An antibody Fv against a bacterial cytoplasmic protein

The binder covered a largely helical surface of its target, a bacterial cytoplasmic protein. Glutamates, arginines and lysines lay along these helices and the adjoining loops, interspersed with nonpolar patches. All structures and binding outcomes described here were computed, not measured.

Target sequence: MSTQKYALFAFNGDPMCFIHVLLNGIEFKEKGHEVQIIMEGSATKLVRDLNGEGSTPSHTMYRKAREMGLIAGACKACSNQMGVLEDVKEQEIPFRDEMHGHPSIPQFREEGWEVITF

Starting Fv: VH: QVQLVESGGGVVRPGRSLRLSCAASGFDISSGIKNWVRQAPGKGLEWVAYIGGRREEKYYRDSVKGRFTISRDDSKNTLYLQMNSLRTEDTAVYYCARRQRDYDSRTFTVSLNEVWGLGTTVTVSS VL: DIVMTQSPLSLSVTPGEPASISCRSSQSVLDINGFSWLDWYLQKPGHSPQLLIYLVDLRFSGVPDRFSGSGSGTEYTLKISRVEAEDVGVYYCMQRVQAPRTFGQGTKLEIK

This is the structural model for those sequences.
Amino acid sequence: MSTQKYALFAFNGDPMCFIHVLLNGIEFKEKGHEVQIIMEGSATKLVRDLNGEGSTPSHTMYRKAREMGLIAGACKACSNQMGVLEDVKEQEIPFRDEMHGHPSIPQFREEGWEVITF
Amino acid sequence: QVQLVESGGGVVRPGRSLRLSCAASGFDISSGIKNWVRQAPGKGLEWVAYIGGRREEKYYRDSVKGRFTISRDDSKNTLYLQMNSLRTEDTAVYYCARRQRDYDSRTFTVSLNEVWGLGTTVTVSS
Amino acid sequence: DIVMTQSPLSLSVTPGEPASISCRSSQSVLDINGFSWLDWYLQKPGHSPQLLIYLVDLRFSGVPDRFSGSGSGTEYTLKISRVEAEDVGVYYCMQRVQAPRTFGQGTKLEIK
Repeated sequence: MSTQKYALFAFNGDPMCFIHVLLNGIEFKEKGHEVQIIMEGSATKLVRDLNGEGSTPSHTMYRKAREMGLIAGACKACSNQMGVLEDVKEQEIPFRDEMHGHPSIPQFREEGWEVITF
Repeated sequence: QVQLVESGGGVVRPGRSLRLSCAASGFDISSGIKNWVRQAPGKGLEWVAYIGGRREEKYYRDSVKGRFTISRDDSKNTLYLQMNSLRTEDTAVYYCARRQRDYDSRTFTVSLNEVWGLGTTVTVSS
Repeated sequence: DIVMTQSPLSLSVTPGEPASISCRSSQSVLDINGFSWLDWYLQKPGHSPQLLIYLVDLRFSGVPDRFSGSGSGTEYTLKISRVEAEDVGVYYCMQRVQAPRTFGQGTKLEIK
């Protein structure tokens, strides 16, 4: 099977929902696909909340996903709204603002990404 | 160019203090996870401490806890290790190291990078 | 503390031949989700350490594909498929599943 490109958009800031984004992102990457997880909406707050050496399942899974290079973008407008601009910068996660301050799903599609929203 | 340069090593007697500096260039010291790692003469590597990002989570190996303090000064782009109550077993080359991500704006891809300094020598002897 | 034990401690290899270094931990280096937090480093003579492999089997940028990592739980292996002269140095495994982060005692690789 050829390598595919998956863009996983995380909108929901509930860690129970977000852990599924992490699980699928890690699985796609382990199967040899290109993966970008894009932090959107209230999920941008998790960039702050899941950062650090916490030992909960969500903390350690987020840390692994970051080490694997999967957390590849964050909505700039949403990060501003959630008060996490500096947390995103600190983690060196690129901002996406090409569509009025938000990530452009059509642009991902034009660039050959399969988009999955959570 | 991303670089870390340690300084502040020297020869001191037990019970004295030293402050090691690790000057960063090519990146912002406030980002990423910064570590101090040491290597005694003829021995292997030993992790000493690390400091996280803006929330400054700090962790130490047990044998230095209460004696060593890791810190950073963002205005000087410098990481520090304050070493108090030095013991002969603290004799080592001390490295600073930082793990970071490189962003490729063409492809929006993130890759891992890691930078080490050349080390600074601390000798604790009577 | 998690004790990391490497084997062998010294290895002499003919250029072009394979090499294998094992690393055993005193307790599991799996996190609560079952992921292993195990890295490999090389320290070349006179140099500071450099990352080779992270998260068991991911090659660091610029590391040749003759280096590979594997393992799970308490047992991990670094393999070099064809040793070259530039591979000389001391290899360390390191766990970072919990603080304090701990290194193995090192494996010195030399060319025969």

Numbering is sequential along each chain, without an antibody numbering scheme. Binder residues are marked VH or VL, and unmarked residues belong to the target.

Once VH Arg101Glu and VL Ile32Phe were introduced into the starting design, the predicted interaction weakened. The arginine had hydrogen-bonded to the backbone of Arg66 despite their like charges, and the isoleucine had rested on Pro57. No reliable pose emerged, so neither mutation could be singled out, and both were discarded.

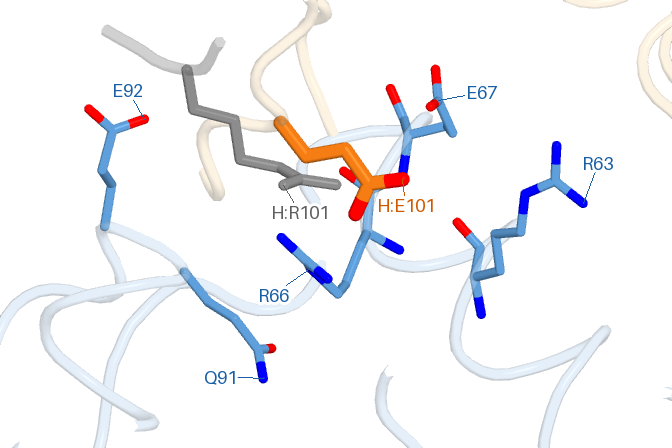
VH Arg101Glu is overlaid on the earlier pose, with the old side chain gray, the new one orange, and target residues including Arg66, Glu67 and Glu92 blue. Here and below, any dashes link polar atoms that lie close in one sampled model; the text follows the consensus of the predictions, so the two can differ.

Consider VH Phe108Arg. Relative to the starting design, predicted affinity rose sharply. The arginine preserved the phenylalanine's backbone hydrogen bond to Gln36 and its packing against Arg96, and added a salt bridge to Glu111. That pairing probably outweighed repulsion from Arg96. This variant became the running best.

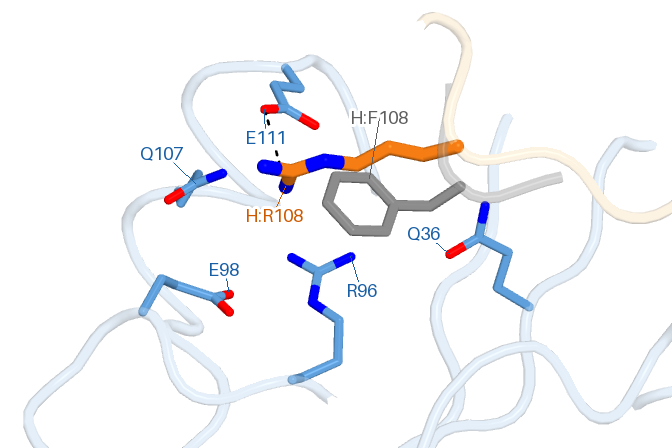
VH Phe108Arg is shown with target Gln36, Arg96, Glu98 and Glu111.

With VH Arg101Gln, computed affinity improved greatly over the running best. Glutamine still lay against Arg66 and hydrogen-bonded to it, but no longer brought a second positive charge alongside. Relief of that repulsion was the likely benefit, and the mutation was carried forward.

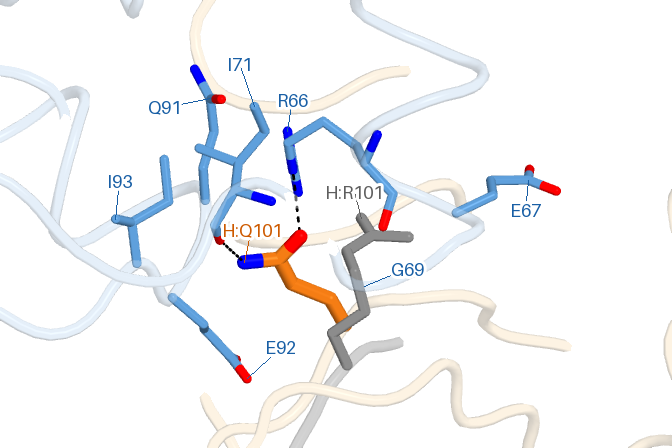
VH Arg101Gln is shown with target Arg66, Glu67 and Glu92.

Against the target, the VH Glu57Lys variant was predicted to perform far worse than the running best. The glutamate had touched Gly52 and Glu53 and hydrogen-bonded to the latter's backbone. Lysine might seem a better neighbor for an acid, but its side chain cannot accept a hydrogen bond, which may have mattered more. The variant could not be placed with confidence and was dropped.

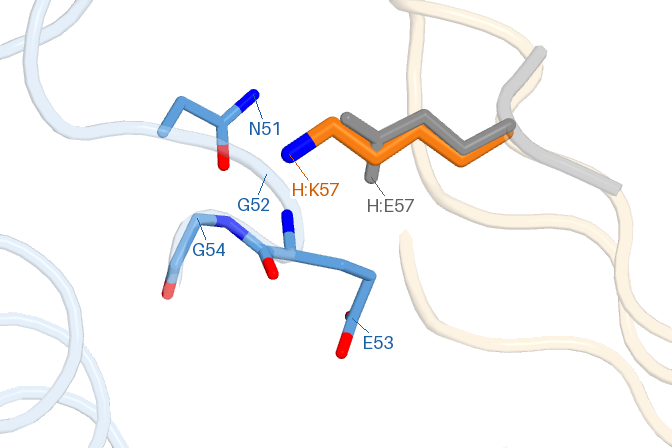
VH Glu57Lys is overlaid on the earlier pose near target Gly52 and Glu53.

Once VL Asn33Leu was introduced, the modelled interaction weakened markedly. Leucine kept the packing against Pro57 and Met61 but gave up the asparagine's hydrogen bonds to Thr60 and the Pro57 backbone. Their uncompensated loss, or leucine's bulk and shape, may have been responsible. The running best was unchanged.

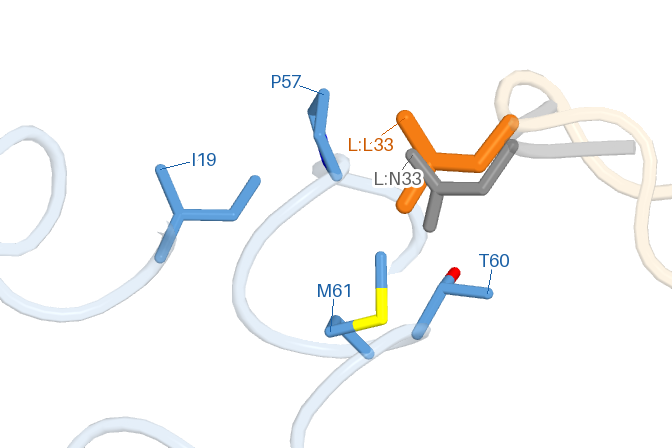
VL Asn33Leu is shown with target Pro57, Thr60 and Met61.

Consider VH Ile33Asn, Arg55Trp, Glu57Thr and Arg108Tyr together. Predicted affinity fell far below that of the running best. VH Ile33 and VH Arg55 had only grazed Glu53 and Arg48, respectively, whereas VH Glu57 had bonded to the Glu53 backbone and VH Arg108 had paired with Glu111. Replacing the latter two was plausibly costly, although no dependable pose showed what had happened. The set was rejected.

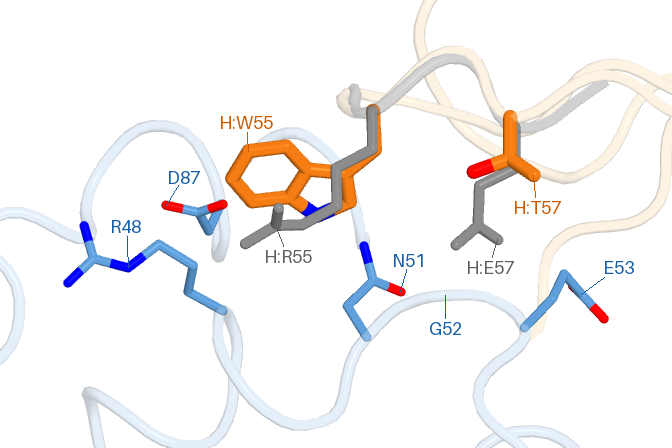
VH Arg55Trp and VH Glu57Thr are overlaid on the earlier pose near target Arg48, Gly52 and Glu53.

For the framework mutation VL Tyr54Trp, computed affinity was greatly diminished versus the running best. The tyrosine had merely brushed Glu67, too light a contact to explain the result. The larger indole may have crowded its surroundings, but the variant's pose was uncertain. Tyrosine was kept.

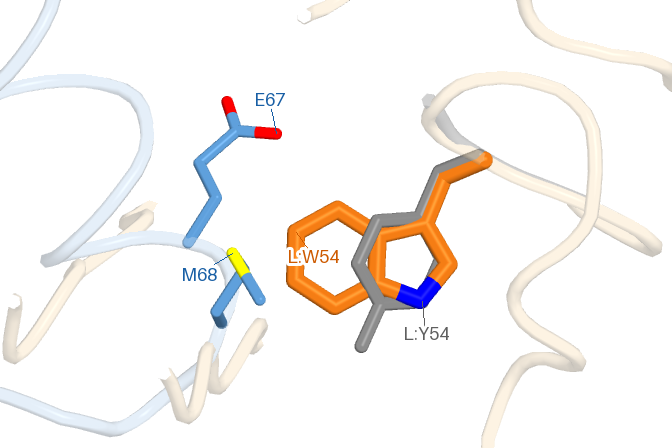
VL Tyr54Trp is overlaid on the earlier pose near target Glu67 and Met68.

The variant combining VH Gln100Gly and VH Gln101Val was predicted to perform better than the running best. Glycine gave up a marginal contact with Glu92, while valine stayed against Arg66 without the hydrogen bond. Nearby, VH Asp102 came to rest on Glu92, and VH Ser31 exchanged packing on Glu90 for a hydrogen bond to its backbone, although VH Arg108 lost its bond to Gln36. The loop may have settled more favorably, and both mutations were carried forward.

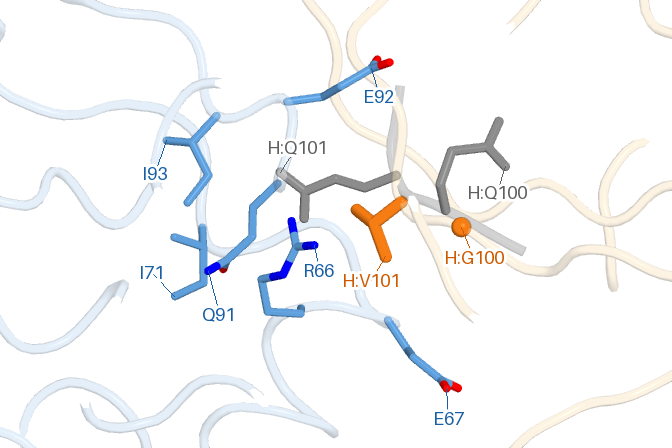
VH Gln100Gly and VH Gln101Val are shown with target Arg66 and Glu92.

Once VH Leu112Asp and VL Ile32Val were introduced, the predicted interaction weakened severely. The leucine had lain against Glu67 and the isoleucine against Pro57. An aspartate beside Glu67 could be repelled, and valine offers less packing surface, but without a trustworthy pose these remained conjectures. Neither mutation was kept.

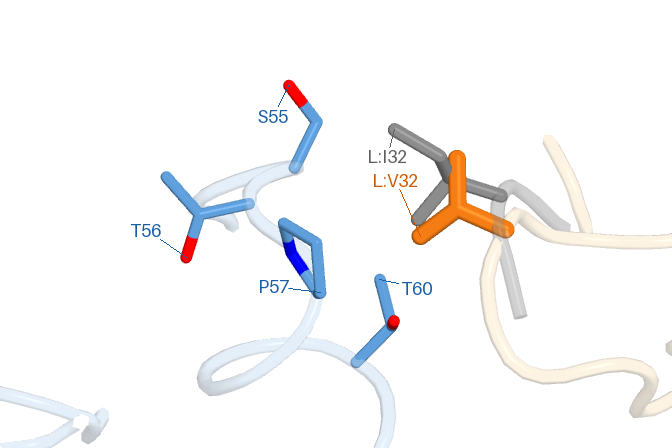
VL Ile32Val is overlaid on the earlier pose near target Pro57 and Thr60.

Consider VH Ser31Ala and Val101Gln with VL Asn33Val and Ala99Phe. Relative to the running best, predicted affinity was raised. VH Ala31 traded the serine's hydrogen bond for packing against Glu90 and Glu92, and neighboring VH Gly32 bonded to Glu90, backbone to backbone. Where valine had simply touched Arg66, VH Gln101 hydrogen-bonded to it and made backbone-mediated bonds with Glu92. The backbone of VH Arg108 also gained bonds to Gln36 and Arg96.

VL Phe99 reached Glu53, whereas the alanine had made no stable contact. VL Val33 kept its packing on Pro57 and Met61 but lost the same hydrogen bonds as leucine had, so either the smaller side chain fitted better or the other mutations covered the cost. All four were adopted, their contributions unresolved.

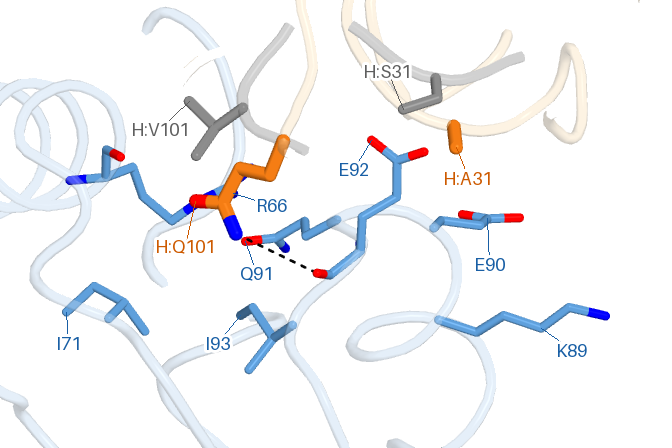
VH Val101Gln and VH Ser31Ala are shown with target Arg66, Glu90 and Glu92.

With VH Tyr103Phe and VL Arg96Lys, computed affinity stayed about level with the running best. Phenylalanine covered Pro94 as tyrosine had, and lysine maintained the salt bridge to Glu67. A ring and a positive charge appeared sufficient for these roles, but the pair was not carried forward.

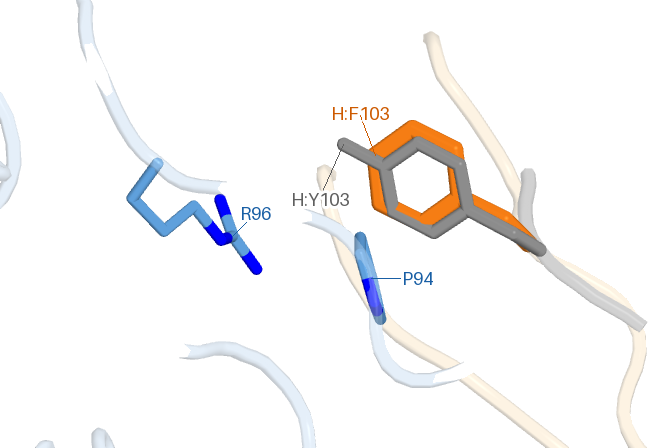
VH Tyr103Phe is shown with target Pro94 and Arg96.

The variant bearing VH Tyr50Gln, Gln101Arg, Arg108Pro and Val110Leu was predicted to perform worse than the running best. VH Gln50 kept a hydrogen bond to Glu53 but lost the ring's packing, and VH Arg101 again set a positive charge beside Arg66. VH Pro108 lost the arginine's contacts, including salt bridges to Glu98 and Glu111. VH Leu110 only skimmed Gly69 and Ala72, where valine had nestled. Any of these could have contributed, and none was retained.

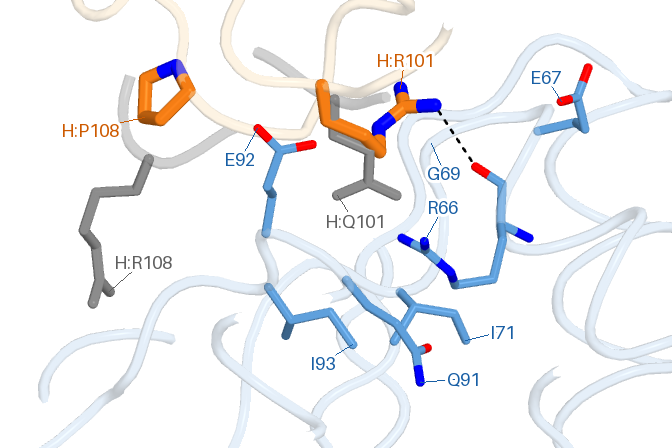
VH Gln101Arg and VH Arg108Pro are shown with target Arg66, Gly69 and Glu92.

Once VH Tyr59Thr and VH Gly100Ile were introduced, the modelled interaction weakened. Threonine lost the tyrosine's packing against Glu53, while isoleucine, like glycine, scarcely met Glu92. Backbone hydrogen bonds to Glu90, Glu92 and Arg96 disappeared elsewhere, perhaps because the branched residue constrained the loop. The variant was set aside.

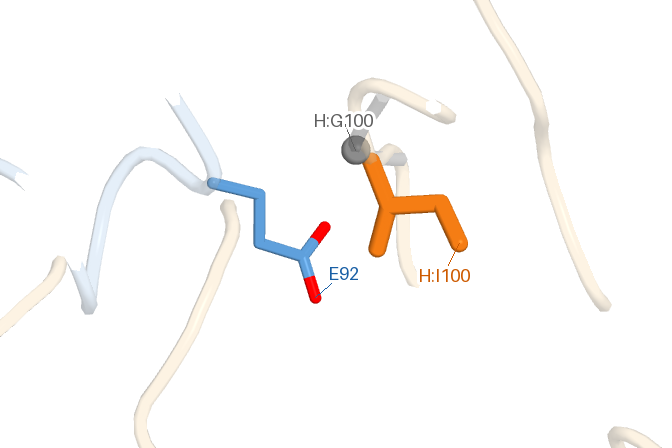
VH Gly100Ile is shown with target Glu92.

Consider VH Tyr50Ile, Arg54Tyr and Glu57Tyr with VL Ile32Ser. Predicted affinity was lowered relative to the running best. VH Ile50 lost both packing and a hydrogen bond at Glu53, and VH Tyr57 touched that residue without bonding to its backbone. VH Tyr54 met Glu86 and Glu90 instead of Arg48 and Asn51, while VL Ser32 made only glancing contacts around Pro57. The new contacts apparently failed to repay the losses, and the running best stood.

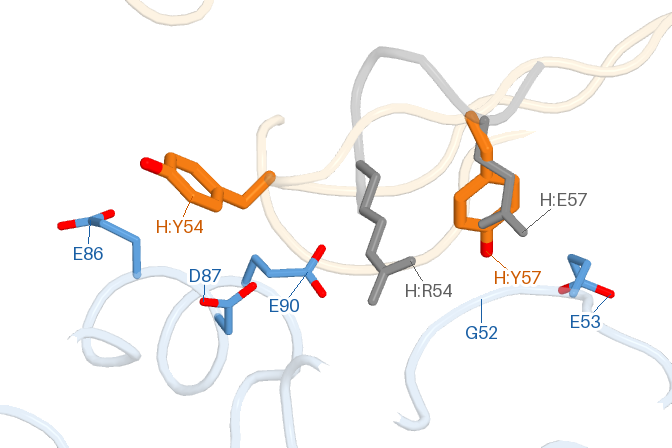
VH Arg54Tyr and VH Glu57Tyr are shown near target Glu53, Glu86 and Glu90, with the old binder overlaid on the new pose.

The best design overall carried VH Ser31Ala, Gln100Gly, Arg101Gln and Phe108Arg, together with VL Asn33Val and Ala99Phe. Its interface was modelled with confidence, and its predicted binding was far better than that of the start.

Final Fv: VH: QVQLVESGGGVVRPGRSLRLSCAASGFDISAGIKNWVRQAPGKGLEWVAYIGGRREEKYYRDSVKGRFTISRDDSKNTLYLQMNSLRTEDTAVYYCARRGQDYDSRTRTVSLNEVWGLGTTVTVSS VL: DIVMTQSPLSLSVTPGEPASISCRSSQSVLDIVGFSWLDWYLQKPGHSPQLLIYLVDLRFSGVPDRFSGSGSGTEYTLKISRVEAEDVGVYYCMQRVQFPRTFGQGTKLEIK

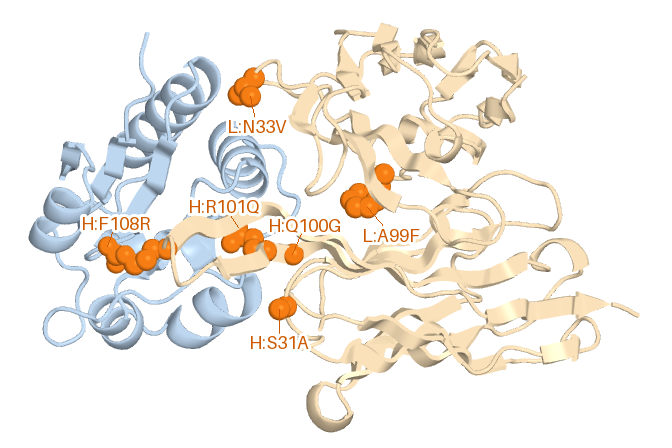
The final complex is shown with the target pale blue, the binder pale orange, and side chains that differ from the start as orange spheres.

The predictions most clearly favored arginine at VH 108, within reach of Glu98 and Glu111, and a neutral residue such as glutamine at VH 101, beside Arg66. Single mutations also supported keeping the hydrogen-bond acceptor VH Glu57 and the framework residue VL Tyr54. Evidence for small residues at VH 31 and 100, and for aromatic rings around Glu53 at VH 50, VH 59 and VL 99, came only from combinations.

Elsewhere, the favored interface set positive side chains against Glu92 (VH 98) and Glu67 (VH 99 and VL 96). Nonpolar or aromatic residues supplied packing at VH 103, 110 and 112 and at VL 32, 33, 35 and 37. The predictions argued against lysine at VH 57, leucine at VL 33 and tryptophan at VL 54, against arginine at VH 101 and, less certainly, against an acid at VH 101 or 112.